Side-chain swaps in a nanobody against plant SRP19

The target is the signal recognition particle 19 kDa protein from land plants (Embryophyta).

Target sequence: MDGGGGGGDLRSSIKKWNVIYPVYINSKKTVAEGRRIASGKACPDPTCVEIADCCHHLKIPHAIELDKAYPRDFFQVGRVRVQLKKEDGSPVNPSIKTKKQLLIQIAELVPKHHGRTKKQEPASSSAAGTSKPGGKGGKKKK

Starting nanobody, numbered sequentially along the chain: QVQLQESGGGLVQAGGSLRLSCAASGSISDFNIAGWYRQAPGKQREFVAISDSFTTGYAGSVKGRFTISRDNAKNTVYLQMNSLEPEDTAVYYCNVWGDLRHYWGQGTQVTVSA

This is the structural model for those sequences.
Amino acid sequence: MDGGGGGGDLRSSIKKWNVIYPVYINSKKTVAEGRRIASGKACPDPTCVEIADCCHHLKIPHAIELDKAYPRDFFQVGRVRVQLKKEDGSPVNPSIKTKKQLLIQIAELVPKHHGRTKKQEPASSSAAGTSKPGGKGGKKKK
Amino acid sequence: QVQLQESGGGLVQAGGSLRLSCAASGSISDFNIAGWYRQAPGKQREFVAISDSFTTGYAGSVKGRFTISRDNAKNTVYLQMNSLEPEDTAVYYCNVWGDLRHYWGQGTQVTVSA
């Protein structure tokens, strides 16, 4: 993400971080489509903003890259760079030593976002447009 | 709970500039993601700009003309809009995300006349 102008050193470091695409934890996608954790541990239709917020919650440094999308899924644009290890190689979060562990924890947290708990819904607050694909399915037929 | 209020909108001629502010009623230091979205009449709300701790991102239509920033000491998020075009006319909304929550502002109208 280079639009805002940041320091060059920091962006060079961020480019070395691991990348998470939303499809990696999407329970509605198959492994062939890009999912990288068991479907029972995944969550439906995560967005990169939700993923980034989960990383913040887990104290994992992260950067959103909105102009990068997983092939064949251009409606879920964006990915998140994440720093798993400090410069000395130790985990940034001691409970998260691998990318897969992080993916599983993010997938557990995404459904806990307030907009997903369904307590009250409406509003266009789904700015989270983040969850858009959505089960719309119900369109009309005739 | 955090409440957001945008200001700084108004009528401006094409080529002009405006600076939008989004003031929060509480601290926004715990909300590492801030963003701006806009909605023109009859259209869907669309993404404009986003900022997290390390990067910013912009919709292609505003890249190079708009800049998002924030000042945590003032609990305020900003959108500097330069080289405005009539197609930028919309209600602009800010939001913040943090700790599994997000909040939206009420919106401020921006009208760009030809």
């Amino acid at each position: 993400m280079d639009g805002g102008g940041g320091g060059g050193d920091l962006r060079s470091s961020i480019k070395k971080w691991n990348v998470i695409y939303p499809v990696y934890i999407n329970s509605k996608k198959t492994v062939a489509e890009g999912r990288r954790i068991a479907s029972g541990k995944a969550c439906p239709d995560p967005t990169c903003v939700e993923i980034a917020d989960c990383c913040h919650h887990l104290k994992i440094p992260h950067a959103i890259e909105l102009d990068k999308a997983y092939p064949r899924d251009f409606f879920q644009v964006g990915r998140v760079r994440v720093q798993l290890k400090k410069e000395d190689g130790s985990p940034v979060n001691p409970s998260i030593k691998t990318k897969k562990q992080l993916l599983i924890q993010i997938a557990e947290l995404v459904p806990k976002h307030h907009g997903r708990t369904k307590k009250q819904e409406p509003a266009s607050s789904s700015a989270a447009g983040t969850s858009k694909p959505g089960g719309k399915g119900g369109k009309k037929k005739k | 709970q955090v409440q957001l209020q945008e200001s700084g909108g108004g009528l401006v001629q094409a080529g002009g500039s405006l600076r939008l502010s989004c003031a929060a009623s509480g601290s926004i230091s715990d909300f590492n993601i801030a963003g701006w979205y806009r909605q023109a009449p009859g259209k869907q709300r669309e993404f404009v700009a986003i900022s997290d701790s390390f990067t910013t991102g912009y919709a292609g239509s505003v890249k190079g003309r708009f800049t998002i920033s924030r000042d945590n000491a003032k609990n305020t998020v900003y959108l500097q809009m330069n080289s405005l075009e009539p197609e930028d006319t919309a209600v602009y909304y800010c939001n913040v995300w943090g700790d599994l929550r997000h909040y939206w502002g009420q919106g401020t109208q921006v009208t760009v006349s030809a």

Every statement about binding is inferred from predicted structures, with nothing measured.

1. The mutant combining p.Ile50Asn in CDR2 and p.Gly98Pro in CDR3 is predicted to impair binding. Ile50 packs against target Leu66, which the polar Asn only grazes. Proline lacks a backbone NH, and position 98 loses its backbone hydrogen bond to target Asp53. As the pose shifts, binder Asp30 and Asp99 lose backbone bonds too. Either swap could be responsible.

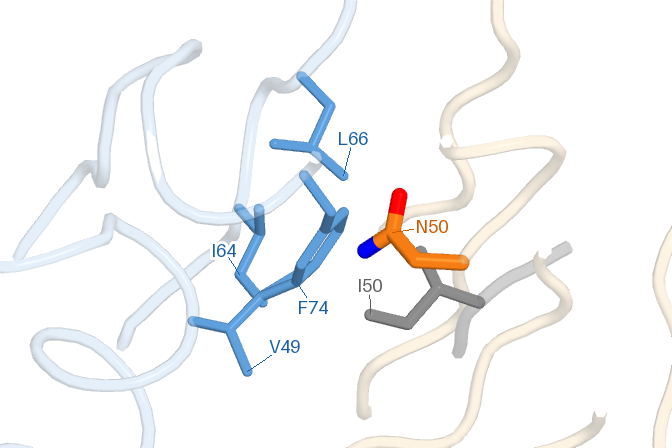
p.Ile50Asn near target Val49, Ile64, Leu66 and Phe74, with the old side chain gray, the new one orange and target residues blue. These views use one predicted model apiece and draw its polar contacts as dashes; the text goes by what most predictions agree on, which may be fewer bonds.

2. With p.Thr55Ser and p.Leu100Val, predicted binding is reduced. Ser55 in CDR2 preserves the hydrogen bond to the backbone of target Ile64. Val100 in CDR3 keeps its backbone bonds but trades target Leu109 for Lys112. Its shorter reach may cost hydrophobic packing, though that swap is not tested alone.

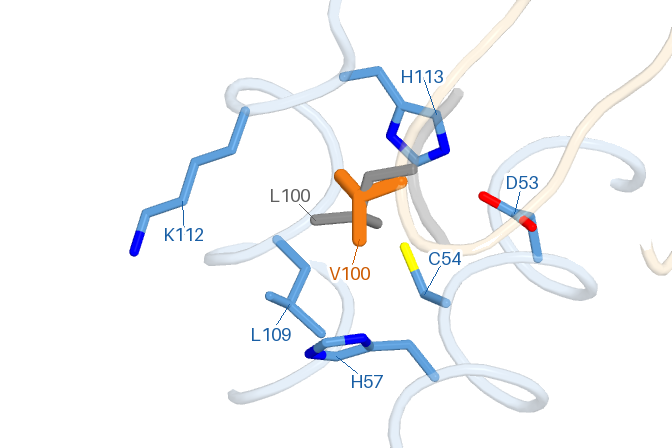
p.Leu100Val among target Asp53, Cys54, His57, Leu109, Lys112 and His113.

3. Pairing p.Ile33Asn with p.Leu100Ile makes the modelled interface deteriorate sharply. In the current lead, CDR1's Ile33 rests on target Val49, Ala52, Asp53 and Ile64, and Leu100 on target His57, Leu109 and His113. The mutant cannot be placed reliably, so a polar group on a greasy patch and altered branching at 100 are only possible explanations.

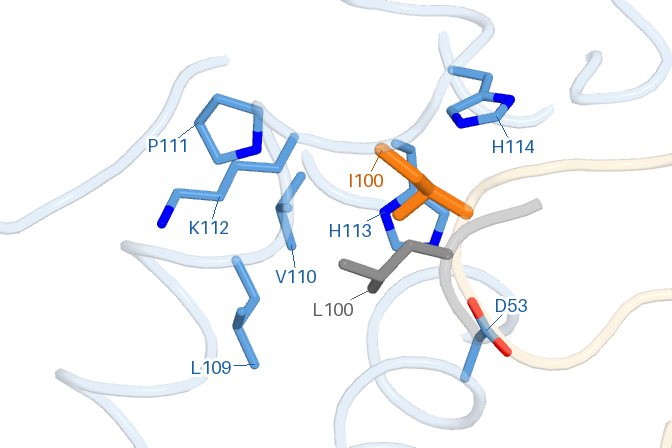
p.Leu100Ile overlaid on the earlier pose, near target Asp53 and Leu109 through His114.

4. The CDR2 swap p.Gly57Thr leaves predicted binding essentially unchanged. Gly57 has no stable contact, and Thr only brushes target Ile64 and Leu66, while binder Phe54 slips off target Ile14. The current lead stays.

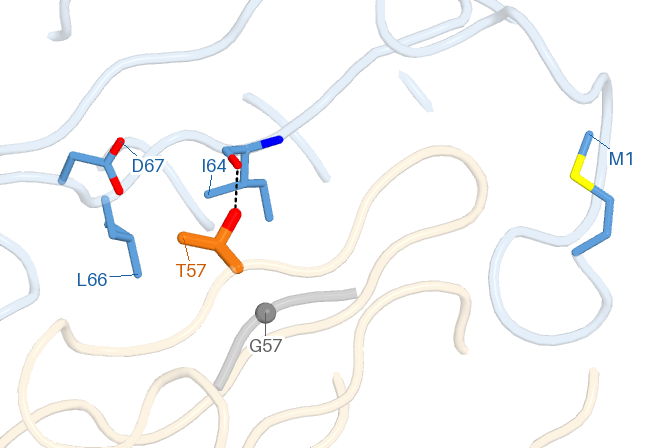
p.Gly57Thr with target Met1, Ile64, Leu66 and Asp67.

5. For p.Thr55Val plus p.His102Lys, the modelled interface holds about level. Val55 replaces the hydrogen bond to target Ile64 with packing on that residue, suggesting the hydroxyl is dispensable. CDR3 position 102 makes no lasting contact either way. Neither swap is kept.

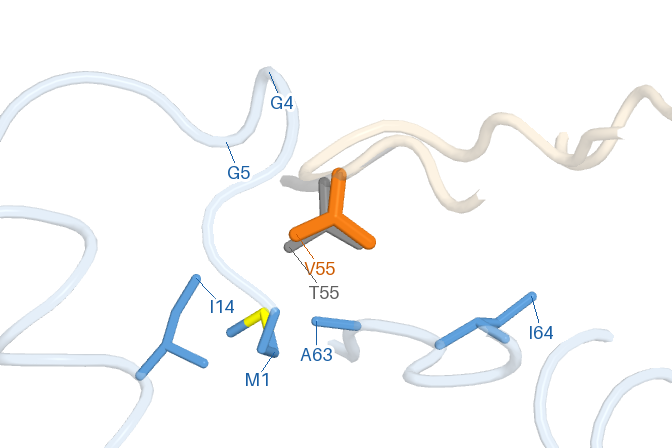
p.Thr55Val with target Met1, Gly4, Gly5, Ile14, Ala63 and Ile64.

6. Predicted binding is reduced by p.Ile50Val together with p.Thr55Gln. Gln55 still bonds to the backbone of target Ile64, but the smaller Val50 scarcely reaches target Leu66. The pose moves, and binder Asp30 loses its bond to target His56. As in mutant 1, thinner packing at 50 is a plausible but unisolated cause.

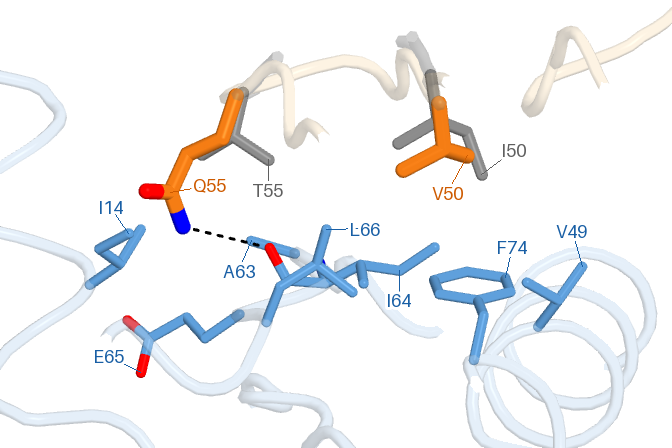
p.Ile50Val and p.Thr55Gln with target Ile14, Val49, Ala63 through Leu66, and Phe74.

7. On its own, p.Leu100Asp is predicted to impair binding severely. Leu100 lies against target His57, Leu109 and His113, with its backbone bonded to target Asp53 and His114. Asp yields no trustworthy pose. It probably both removes hydrophobic packing and puts a negative charge near target Asp53.

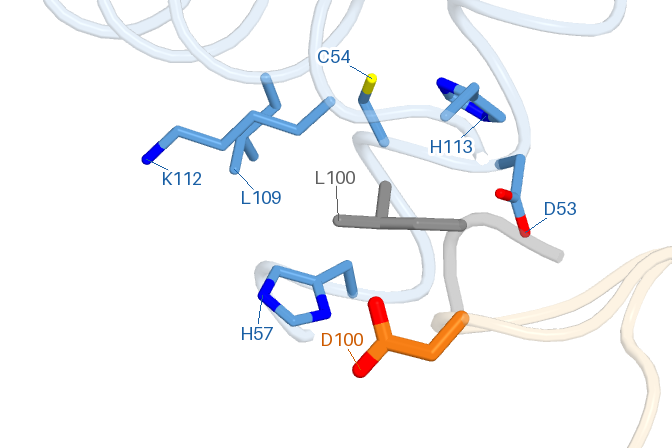
p.Leu100Asp overlaid on the earlier pose, with target Asp53, Cys54, His57, Leu109, Lys112 and His113.

8. The mutant carrying p.Asp30Asn and p.Tyr58Trp shows little change in predicted binding. CDR1 position 30 goes from a backbone hydrogen bond with target His56 to a glancing touch, so that bond looks expendable. CDR2 position 58 has no consistent contact as Tyr or Trp. Both swaps are dropped.

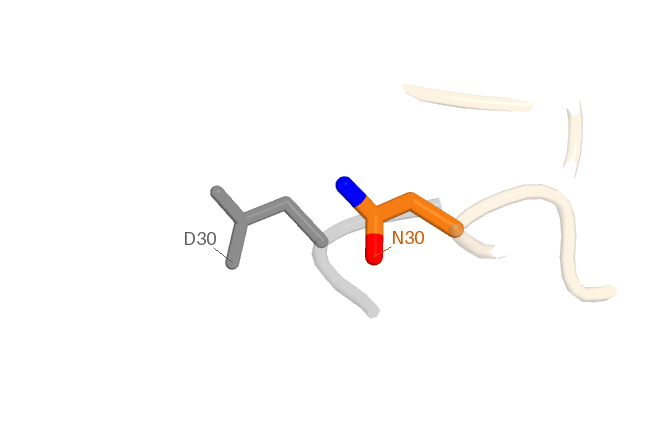
p.Asp30Asn, with no target residue near enough to draw.

9. With p.Asp52Asn and p.Gly57Asn in CDR2, predicted binding is improved. Asn52 still packs on target Ile64 but gives up Asp's hydrogen bond to its backbone. Asn57, unlike Gly, bonds to the backbone of target Ile64 and Leu66 and packs on Leu66. An amide suits an exposed strand edge, which may outweigh binder Phe54 leaving target Ile14, although the credit belongs to the pair. This becomes the current lead.

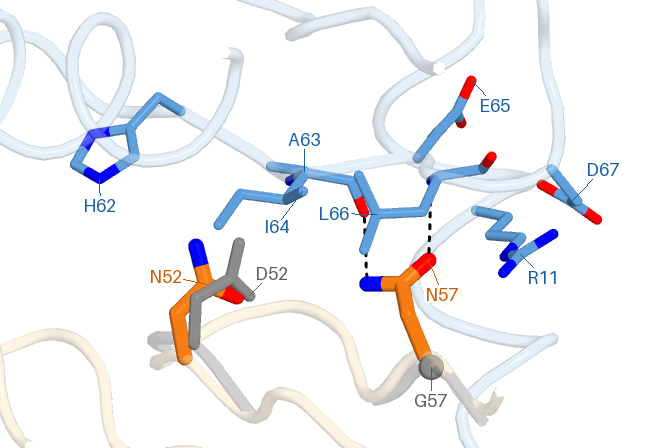
p.Asp52Asn and p.Gly57Asn beside target Arg11 and His62 through Asp67.

10. Adding p.Ser53Tyr in CDR2 leaves predicted binding about the same. Where Ser has no regular contact, Tyr hydrogen-bonds to target His56 and packs on target His62, and binder Phe54 regains target Ile14. The contacts do not explain the lack of gain, and the swap is not retained.

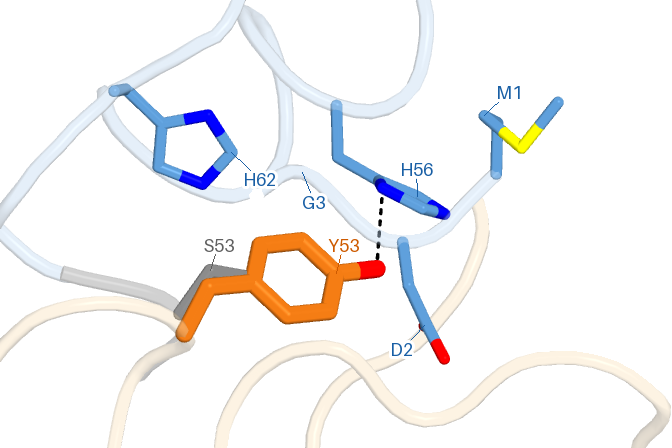
p.Ser53Tyr with target Met1, Asp2, Gly3, His56 and His62, the old binder overlaid on the new pose.

11. The modelled interface deteriorates with p.Asn32Arg and p.Ile33Leu in CDR1. Arg32 stays against target His56 but lacks Asn's hydrogen bond to target His62. Leu33 lets go of target Val49, which binder Ile50 picks up, and binder Asp99 loses its backbone bond to target Asp53. Side-chain shape may matter at either position.

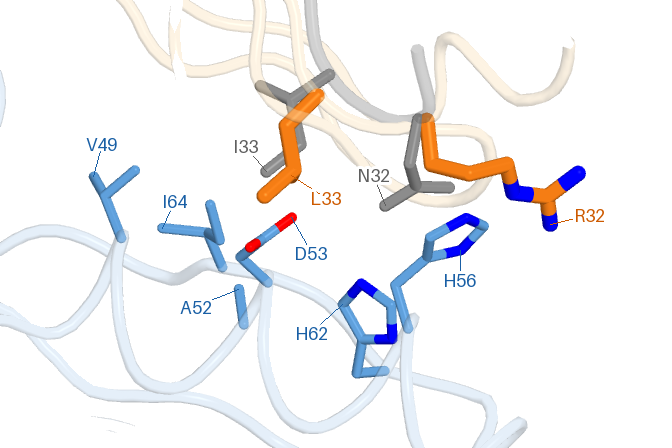
p.Asn32Arg and p.Ile33Leu with target Val49, Ala52, Asp53, His56, His62 and Ile64.

12. Predicted binding is effectively unchanged by p.Asp99Glu in CDR3. The longer acid retains the backbone bond to target Asp53 and the hydrogen bond to target His57, while binder Phe54 drifts off target Ala63. The current lead stands.

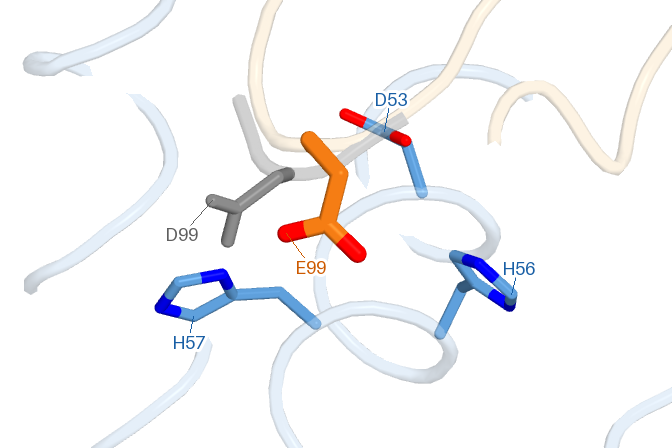
p.Asp99Glu with target Asp53, His56 and His57.

13. Likewise, p.Asp99Asn makes no appreciable difference to predicted binding. The same bonds survive, though binder Phe54 leaves target Pro61. Position 99 seems to need hydrogen bonding more than charge. Asp remains.

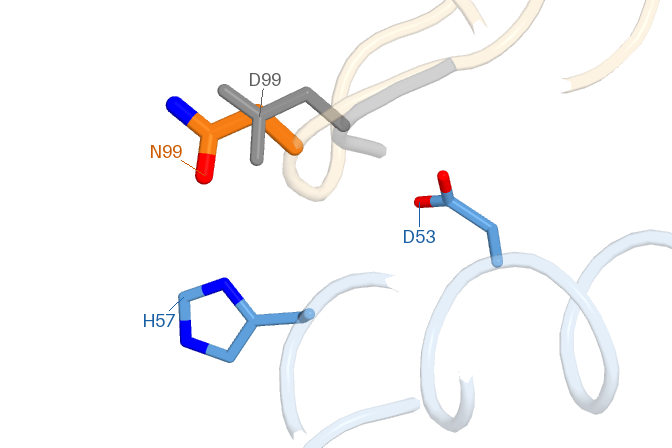
p.Asp99Asn with target Asp53 and His57.

14. Together, p.Trp97Lys and p.Arg101Gln in CDR3 are predicted to impair binding. Trp97 covers target Val49, Glu50, Asp53 and His113, whereas Lys keeps only Val49. Gln101 largely loses Arg's packing on target His114, and binder Leu100 comes off target Cys54. These losses may add up, but their shares are unknown.

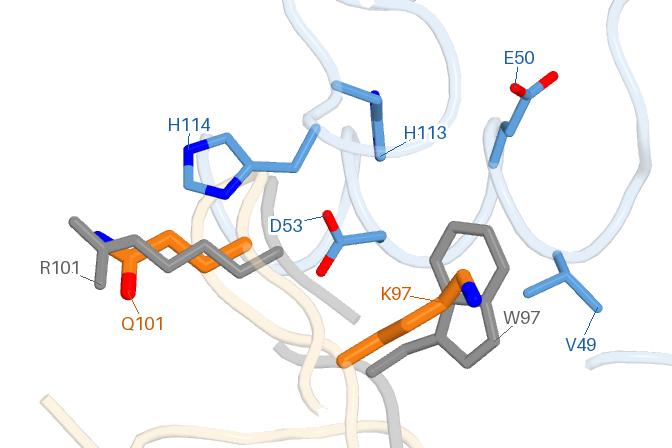
p.Trp97Lys and p.Arg101Gln with target Val49, Glu50, Asp53, His113 and His114.

15. The modelled interface improves with p.Ser53Thr and p.Trp97Arg, making this mutant the current lead. Binder position 53 still has no steady partner, and Arg97, like Lys, packs only on target Val49. In the shifted pose, binder Ile50, Phe54 and Leu100 gain target Ile64, Ile14 and Asp53, respectively. Binder Ile33 loses target Ala52 and Asp53, and Phe54 loses target Pro61. Arg may suit the nearby acidic helix, but the positively charged Lys brings no gain in mutant 14, so the cause is uncertain.

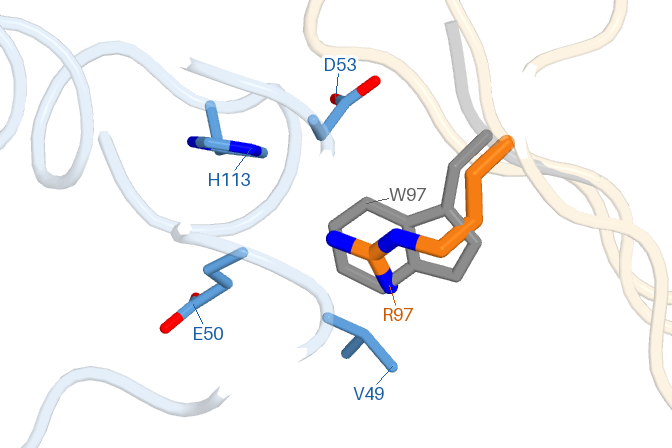
p.Trp97Arg with target Val49, Glu50, Asp53 and His113.

16. Next, p.Gly98Leu is predicted to improve binding and is carried forward. Gly98 has no stable contact by now, and Leu merely skims target His56. Binder Leu100 moves from target His57 to Lys112. So little direct contact suggests an indirect benefit, perhaps in how CDR3 sits.

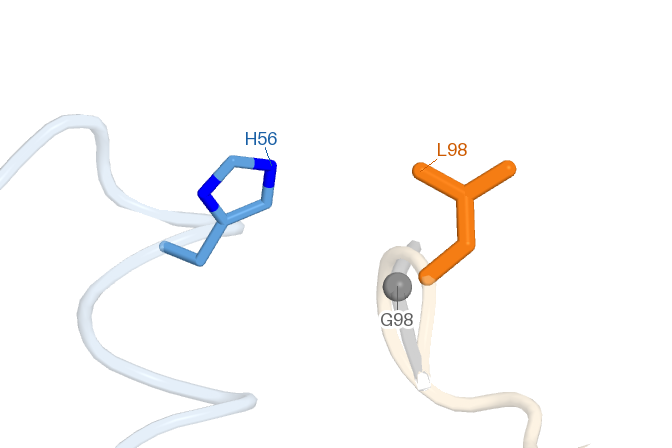
p.Gly98Leu near target His56, the old binder overlaid on the new pose.

17. With p.Asn32Lys, predicted binding is greatly reduced. Asn32 hydrogen-bonds to target His56 and His62, while Lys only packs on His56. The pose rearranges: binder Ile50 trades target Ile64 for Val49, Ile33 regains target Ala52, and Asn52 bonds to the backbone of target His62, without making up the loss. Taken with Arg in mutant 11, this suggests that the histidines suit a short amide better than a long cation.

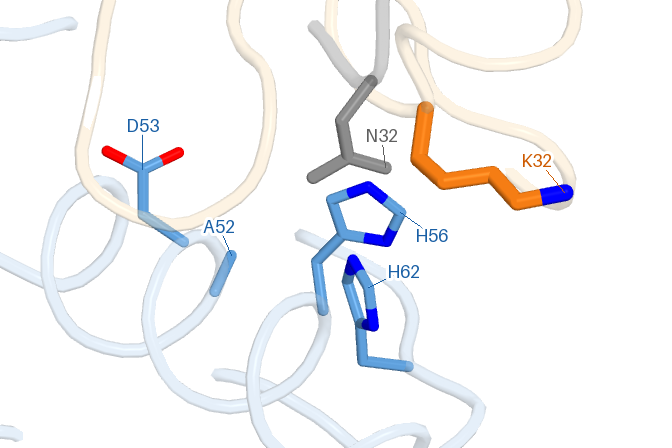
p.Asn32Lys with target Ala52, Asp53, His56 and His62.

The best design overall is mutant 16, carrying p.Asp52Asn, p.Ser53Thr, p.Gly57Asn, p.Trp97Arg and p.Gly98Leu. Its interface is confidently modelled, and its predicted binding is much improved over the start.

Final sequence: QVQLQESGGGLVQAGGSLRLSCAASGSISDFNIAGWYRQAPGKQREFVAISNTFTTNYAGSVKGRFTISRDNAKNTVYLQMNSLEPEDTAVYYCNVRLDLRHYWGQGTQVTVSA

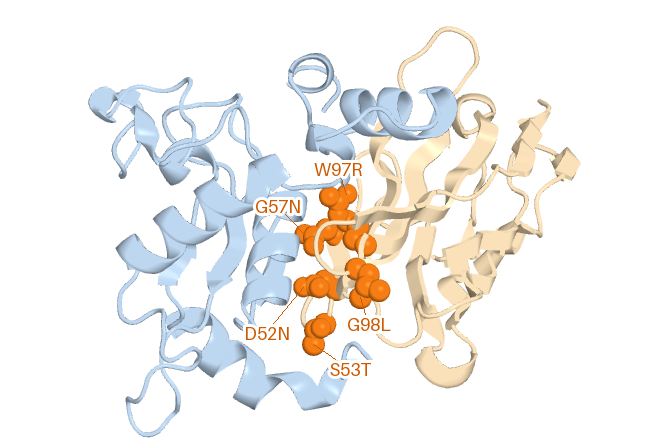
The final complex, with the target pale blue, the binder pale orange and side chains that differ from the start as orange spheres.

The predictions favor hydrophobic packing combined with well-placed hydrogen bonds. Binder Leu100 sits against target Leu109, Lys112 and His113 and pairs its backbone with target His114. Binder Ile33, Ile50 and framework Phe47 together cover target Val49, Ile64 and Leu66. Binder Phe54, never swapped, rests on target Leu10, Ile14 and Trp17.

For the polar contacts, the models favor Asn32 facing target His56 and His62, and Asn57, introduced with Asn52, along the backbone of target Ile64 and Leu66. Binder position 99 can meet target His57 as Asp, Glu or Asn. In the final model, binder Arg97 forms a salt bridge with target Asp53, and the neighbouring position 98 does better as Leu than as Gly.

The clearest things to avoid are Asp at binder position 100 and Lys at 32. Smaller or polar residues at 50, replacements for Ile33 and proline at 98 also look unfavorable, though that evidence comes only from paired swaps.